Designing a nanobody against a ribosomal protein acetylating enzyme

The target is a ribosomal protein acetylating enzyme from Apilactobacillus.

Target sequence: MFEVPEFEVNNQKVKLEATSENHAKDLYEAIDNDRQNMRKWLPWVDDMQSVEDEQDFIQYATVEMEKQKLLMLTIMVNNQPAGLIDLHSISNVSKHASVGYWLSSKFQGHGITTKALENITKIGFDVLELHKIIVLAAVDNSKSKAVPERLGFKHEATLSQHILVRDKFMDVDLYSKIK

Starting nanobody, numbered sequentially along the chain: QVQLQESGGGLVMTGGSLRLSCAVSGRTSDLYAVAWFRQAPGKEREFVSGMRWLGTSTYSADSVKDRFTISRDKTKNTVYLQMNSLKPEDTAVYYCAANTDHYYSSLFYPPSYDYWGQGTQVTVSS

Co-folded model of the target and the binder:
Amino acid sequence: MFEVPEFEVNNQKVKLEATSENHAKDLYEAIDNDRQNMRKWLPWVDDMQSVEDEQDFIQYATVEMEKQKLLMLTIMVNNQPAGLIDLHSISNVSKHASVGYWLSSKFQGHGITTKALENITKIGFDVLELHKIIVLAAVDNSKSKAVPERLGFKHEATLSQHILVRDKFMDVDLYSKIK
Amino acid sequence: QVQLQESGGGLVMTGGSLRLSCAVSGRTSDLYAVAWFRQAPGKEREFVSGMRWLGTSTYSADSVKDRFTISRDKTKNTVYLQMNSLKPEDTAVYYCAANTDHYYSSLFYPPSYDYWGQGTQVTVSS
């Protein structure tokens, strides 16, 4: 158990909580409201067709978190689930992991995701004892890339045709921070 | 690793029913999703029905909606496809598929699935 990160951005109270099933309704609604934009980058968005789908995903995530393969945190804005940020692809041997995130468009543009990345990075280094944290983002996903850039993550590489989103292979930029 | 083995295919008359089974073995604790795909001669492999391993929600292609039902029995590590009201256009090799990775994947696309069975033939005659 680690201390729940809490911070304020533009008079909004933000917390990072372990994702749980009671977050599912608000998370699903945020995905559904932002669906067309999110699905450009995240193919799993097409799988989220009901609150029950989000509940099913959270059940899977809970098992993965128990195995220490995943740390998934809900970005709470004024006590309402508004997005997710996670550490996935955790290598306990090589001490690295990747970060994924999304935030409801209602709350974008205020620095919330940047602060969330800063806090989950600190958790990764201090609690999970990781050495290196990685953010991958499609080269055309300017909003996602801006997040690690604002925190001074190092751009290590552009990886050609690294992820497949439905039927299109996309180039990704790799950003990292070393402890 | 996960291994998949389909059974239950065969020849059936138009309007008939079949139930396909898929035995899942190996490291099943890592499963995220399971699905059925099919491939008719000269066509691409297409999504039929799928579900998350730990969930209850199911998804089916529009062409089989209301006729085909996916289910699974976690205690027997078995995935099923109940096929009712079969039509000649349902003739295909049916494949069971599974994956363990949810990131950058979708239930509907064959590339999202790392593990595949060898397939079972379903033939629907007039």

However plausible they look, the structures and binding effects described here are predictions, not measurements.

1. What happens when the binder's tyrosine 59 is changed to serine in CDR2 and leucine 107 to arginine in CDR3? The mutant scores far below the parent sequence, here the starting nanobody. In the parent, Tyr59 hydrogen-bonds to the target's Asp53 and Asp47 backbone, while Leu107 rests against Asp47 and bonds to it through its own backbone. The mutant cannot be placed reliably on the target, so disruption of this patch is only an inference.

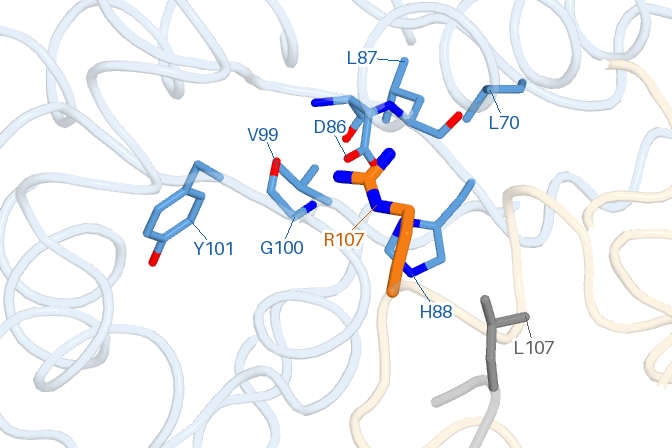
Leucine 107 to arginine, overlaid on the parent's pose near target Asp86, His88 and Tyr101, with the old side chain gray, the new one orange and target residues blue. Throughout, dashed lines are the polar contacts of just the one model drawn; the discussion ignores those that don't recur across predictions.

2. How does the binder respond to serine 106 to asparagine with leucine 107 to histidine, both in CDR3? Predicted binding is much weaker. His107 still engages target Asp47, but Asn106 gives up serine's hydrogen bond to that residue and its fit against target Pro43. The salt bridge from binder Arg52 to target Asp53 also goes. Position 106 may need a small side chain, though either change could be responsible.

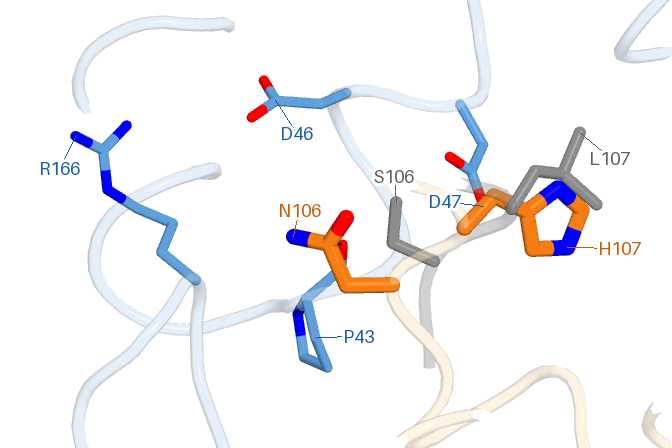
Serine 106 to asparagine and leucine 107 to histidine, with target Pro43, Asp46, Asp47 and Arg166.

3. What does threonine 56 to proline do in CDR2? This mutant is predicted to bind more weakly. The backbone of binder Thr56 hydrogen-bonds to target Asp56, whereas proline merely leans on it, and binder Arg52 loses its salt bridge to target Asp53. Proline has no backbone NH to donate, which plausibly explains the setback.

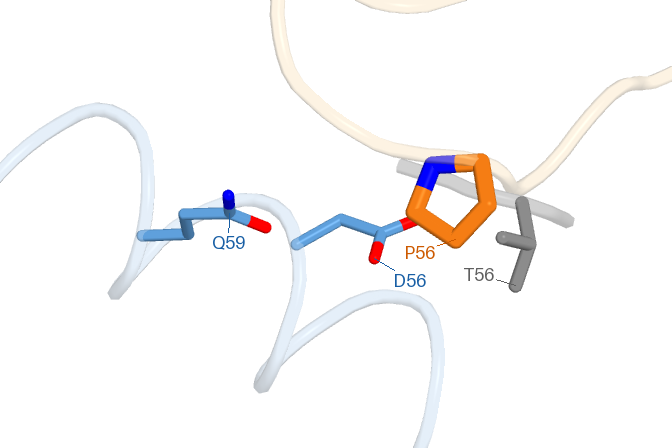
Threonine 56 to proline, with target Asp56 and Gln59.

4. What follows from leucine 54 to phenylalanine in CDR2 with proline 111 to leucine in CDR3? The mutant scores about level with the parent sequence, which is retained. Phe54 keeps leucine's contact with target Tyr60 but not Val63, and Leu111 meets target Leu164 as proline did. The added hydrophobic bulk seems tolerated without being useful.

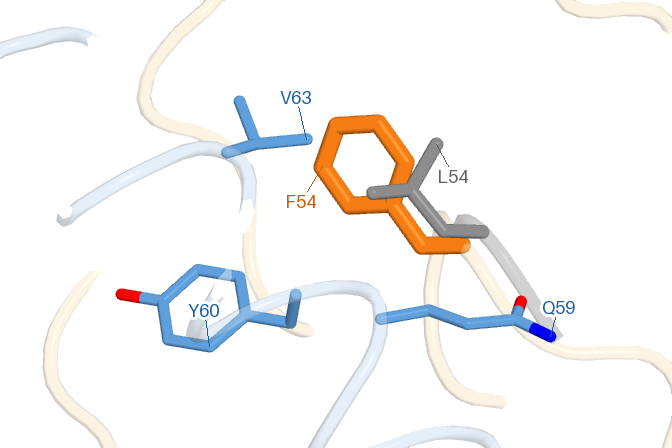
Leucine 54 to phenylalanine, with target Gln59, Tyr60 and Val63.

5. How does the binder fare with tyrosine 59 to asparagine and leucine 107 to serine? It scores far below the parent sequence. No dependable binding arrangement emerges, so the new contacts are unknown. The smaller side chains may be unable to cover target Asp53 and Asp47 as tyrosine and leucine do.

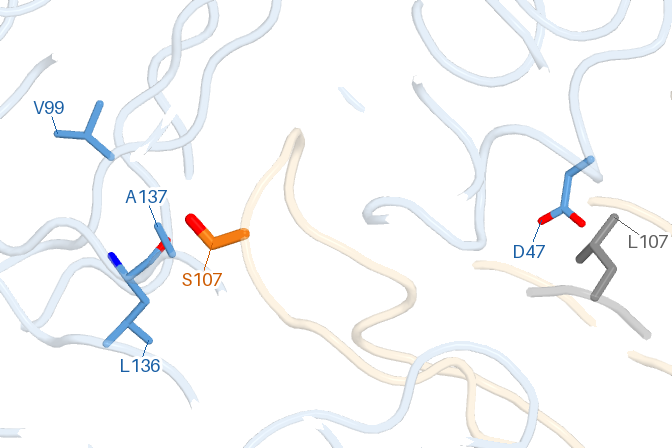
Leucine 107 to serine, overlaid on the parent's pose, with target Asp47, Val99, Leu136 and Ala137.

6. What is the effect of serine 57 to threonine in CDR2? The mutant is predicted to bind more tightly and becomes the parent sequence. Thr57 preserves the backbone hydrogen bond to target Asp56, while its hydroxyl bonds to Asp56 where serine's bonded to target Asp53. Binder Tyr103 also gains contact with target Gly100. Threonine's extra methyl group may help orient the hydroxyl against this acidic helix.

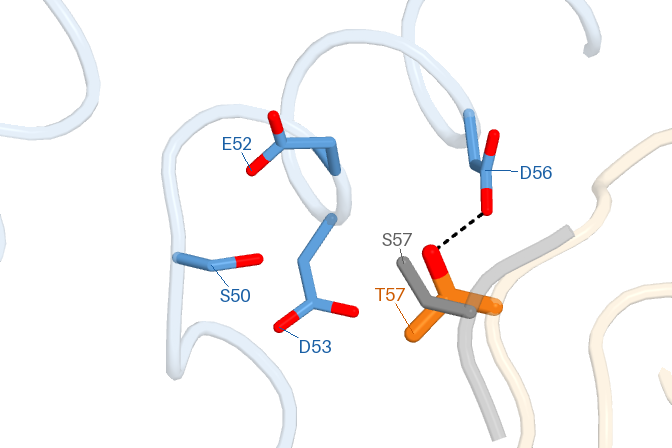
Serine 57 to threonine, with target Ser50, Glu52, Asp53 and Asp56.

7. What comes of leucine 54 to isoleucine in CDR2 with histidine 102 to proline in CDR3? Predicted binding is stronger, and both changes are carried forward. Leu54 touches only target Val63 in the parent, while Ile54 reaches Gln59, Tyr60 and Val63. Pro102 sits against target Phe57 and Tyr60, as histidine did. Binder Arg52 gains a hydrogen bond to the target's Asp47 backbone, although binder Tyr59 loses its contacts. A closer hydrophobic fit or a stiffer CDR3 could explain the gain, but the two are not separated.

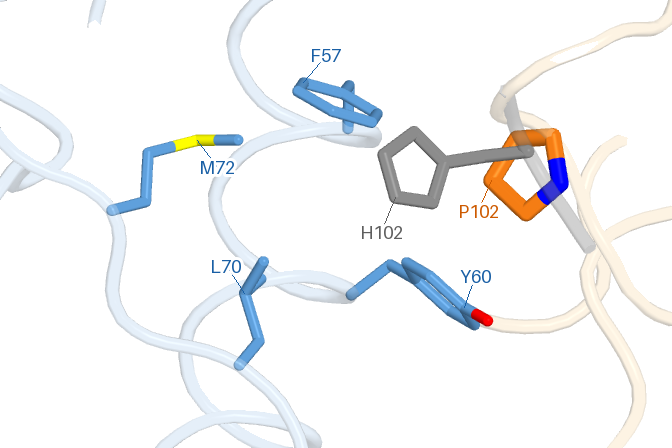
Histidine 102 to proline, with target Phe57, Tyr60, Leu70 and Met72.

8. How does glycine 55 to asparagine in CDR2 combine with tyrosine 103 to histidine in CDR3? The mutant is predicted to bind much more weakly. Asn55 hydrogen-bonds to target Asp56 and Gln59, which glycine only grazes. His103, however, trades tyrosine's contacts with target Leu70 and Met72 for Phe57, keeping His88. CDR1 also loses links to target Lys67 and Lys69. These losses may outweigh the new bonds, or the loop may need glycine's flexibility.

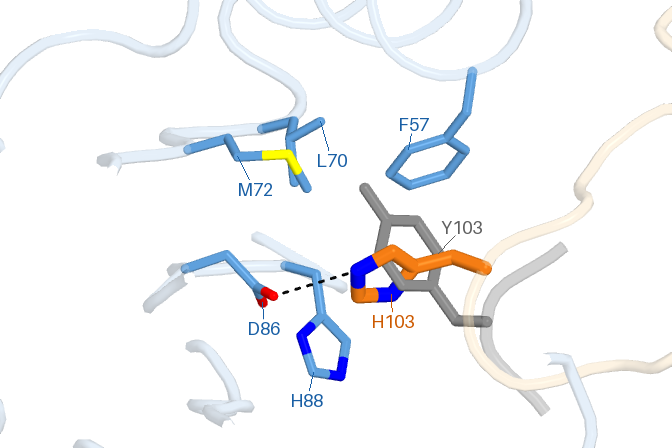
Tyrosine 103 to histidine, with target Phe57, Leu70, Met72, Asp86 and His88.

9. What does serine 29 to glutamate do in CDR1? Predicted binding is essentially unchanged, and the parent sequence stays. Ser29 makes a backbone hydrogen bond to target Lys67, which Glu29 hardly reaches despite their opposite charges. Binder Ser105 also loses its backbone bond to target Trp44. The contacts do not explain why these losses cost so little.

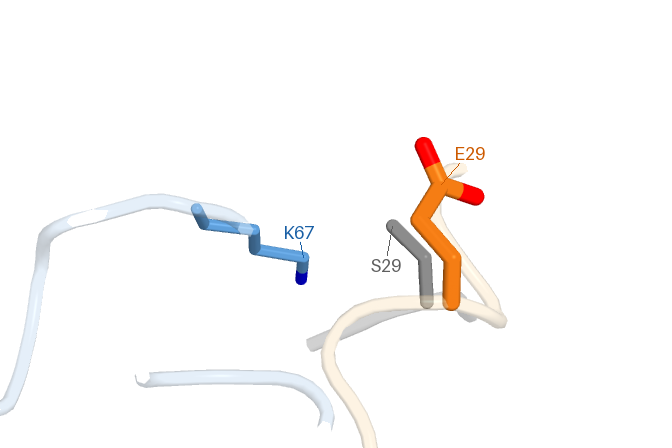
Serine 29 to glutamate, with target Lys67.

10. What results from alanine 33 to arginine in CDR1 with tyrosine 59 to histidine in CDR2? The mutant scores above the parent sequence and replaces it. Neither old residue holds a lasting target contact in that parent. Arg33 now forms a salt bridge with target Asp47, and His59 lies against target Gln49 while hydrogen-bonding to Asp53. A positive charge and a hydrogen-bond donor plausibly suit this acidic patch, even as binder Asp30 loses its salt bridge to target Lys67. Neither change can be credited alone.

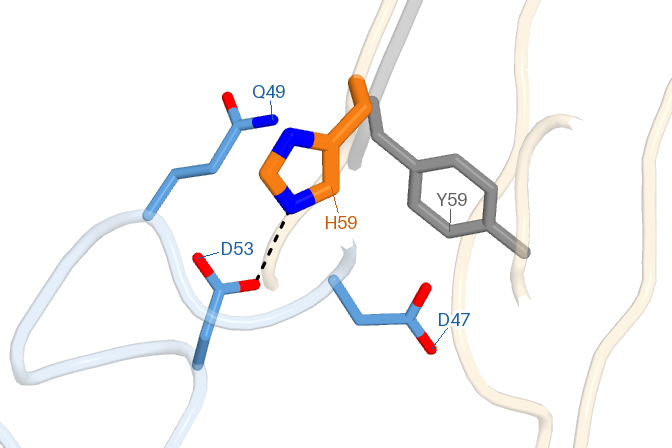
Tyrosine 59 to histidine, with target Asp47, Gln49 and Asp53.

11. What if CDR3 takes serine 105 to histidine and phenylalanine 108 to isoleucine? Predicted binding is weaker. His105 lacks serine's backbone-to-backbone hydrogen bond with target Trp44, and Ile108 does not maintain phenylalanine's contact with target Asp46. New hydrogen bonds elsewhere, including one from binder Tyr103 to target Asp86, apparently fail to make up for the looser fit.

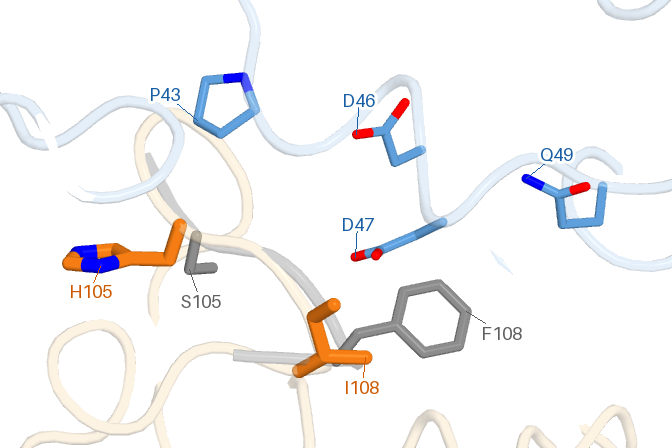
Serine 105 to histidine and phenylalanine 108 to isoleucine, with target Pro43, Asp46, Asp47 and Gln49.

12. Where does glycine 55 to serine in CDR2, with tyrosine 109 to histidine in CDR3, leave the binder? It scores below the parent sequence. Ser55 adds a hydrogen bond to target Asp56, but binder Thr56 loses its own, and binder Thr57 loses one to the target's Glu52 backbone. His109 stays against target Arg166 without tyrosine's hydrogen bond to target Asp46. The shorter ring, a disturbed CDR2 or both may be to blame.

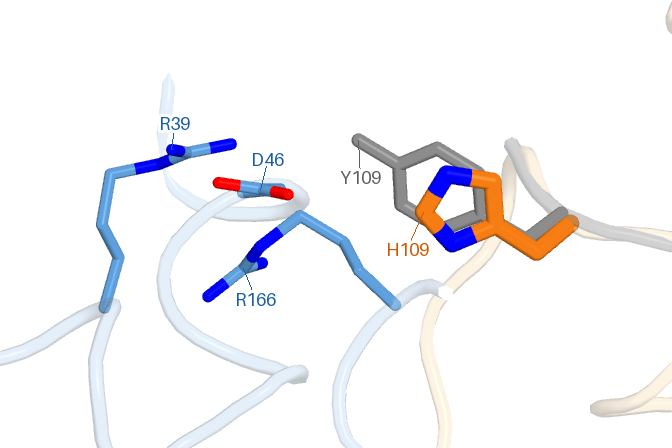
Tyrosine 109 to histidine, with target Arg39, Asp46 and Arg166.

13. What happens with threonine 57 to isoleucine and histidine 59 to asparagine, both in CDR2? The mutant is predicted to bind far more weakly. Ile57 keeps the backbone bond to target Asp56 but, having no hydroxyl, loses threonine's other hydrogen bonds to Asp56 and the target's Glu52 backbone. Asn59 only brushes target Gln49 and Asp53, which histidine engages. The combined loss of polar contacts is the likely cause.

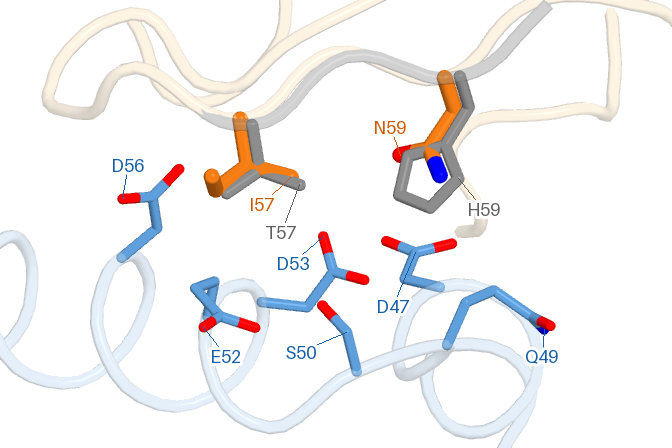
Threonine 57 to isoleucine and histidine 59 to asparagine, with target Gln49, Glu52, Asp53 and Asp56.

14. What is the effect of isoleucine 54 to leucine and threonine 57 to serine, which restore two of the binder's starting residues? The mutant scores about the same as the parent sequence and is not adopted. Leu54 loses target Tyr60 but adds a backbone hydrogen bond to target Gln59. Ser57 bonds to target Asp53 in place of threonine's side-chain partners, Glu52 and Asp56. These exchanges may balance, suggesting that threonine's earlier advantage depends on its surroundings.

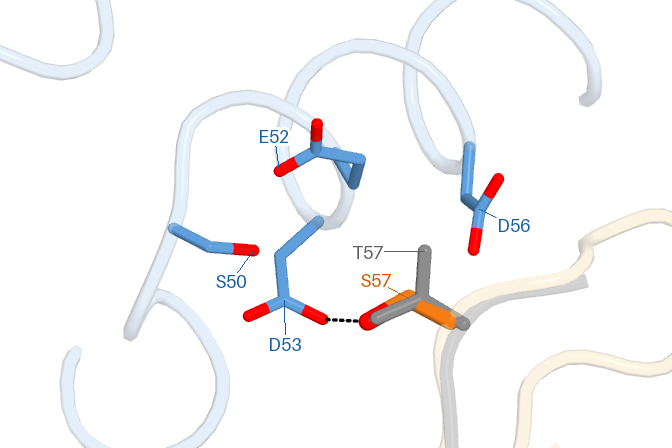
Threonine 57 to serine, with target Ser50, Glu52, Asp53 and Asp56.

15. How does the binder respond to arginine 33 to lysine in CDR1 with phenylalanine 108 to glycine in CDR3? Predicted binding is far weaker. In the parent, Arg33 pairs with target Asp47 and Phe108 covers target Asp46, but the mutant's position on the target is too uncertain to compare contacts. Lysine keeps the charge with a different geometry, while glycine removes the ring and may loosen the loop. Either could matter.

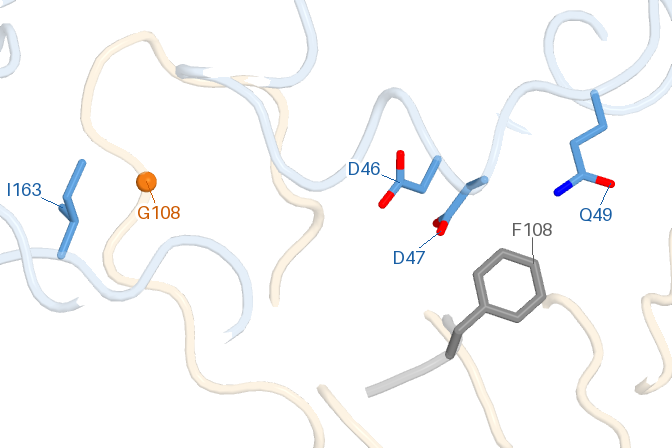
Phenylalanine 108 to glycine, overlaid on the parent's pose, with target Asp46, Asp47, Gln49 and Ile163.

The best design overall is mutant 10, which scores far above the starting nanobody and has a confidently predicted interface. It carries alanine 33 to arginine, leucine 54 to isoleucine, serine 57 to threonine, tyrosine 59 to histidine and histidine 102 to proline.

Final sequence: QVQLQESGGGLVMTGGSLRLSCAVSGRTSDLYRVAWFRQAPGKEREFVSGMRWIGTTTHSADSVKDRFTISRDKTKNTVYLQMNSLKPEDTAVYYCAANTDPYYSSLFYPPSYDYWGQGTQVTVSS

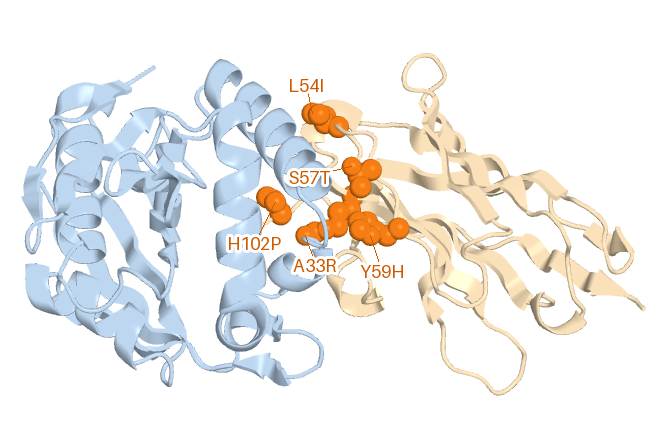
The whole final complex, with the target pale blue, the binder pale orange and the side chains that differ from the start as orange spheres.

The predictions favor a binder that meets the target's acidic Asp47, Asp53 and Asp56 with positive charges and hydrogen-bond donors: arginines at binder positions 33 and 52, a backbone NH at 56, a small hydroxyl side chain at 57 and histidine at 59. Beside these, they favor an aliphatic residue at binder position 54 against target Val63, with binder Tyr32 and Pro102 against target Tyr60.

Along the rest of CDR3, they favor keeping Tyr103 against target His88, small serines at 105 and 106 beside target Trp44 and Pro43, Leu107 at target Asp47, and aromatic Phe108 and Tyr109 at target Asp46. Binder Tyr104 and Pro111 add hydrophobic contacts with target Ile163 and Leu164.

The predictions argue against proline at binder position 56. On the evidence of paired changes only, they also discourage replacing the binder's Gly55 or Leu107, enlarging its serines at 105 and 106, shrinking its aromatic residues at 103, 108 and 109, removing the hydroxyl at 57, or shortening residue 59 to serine or asparagine.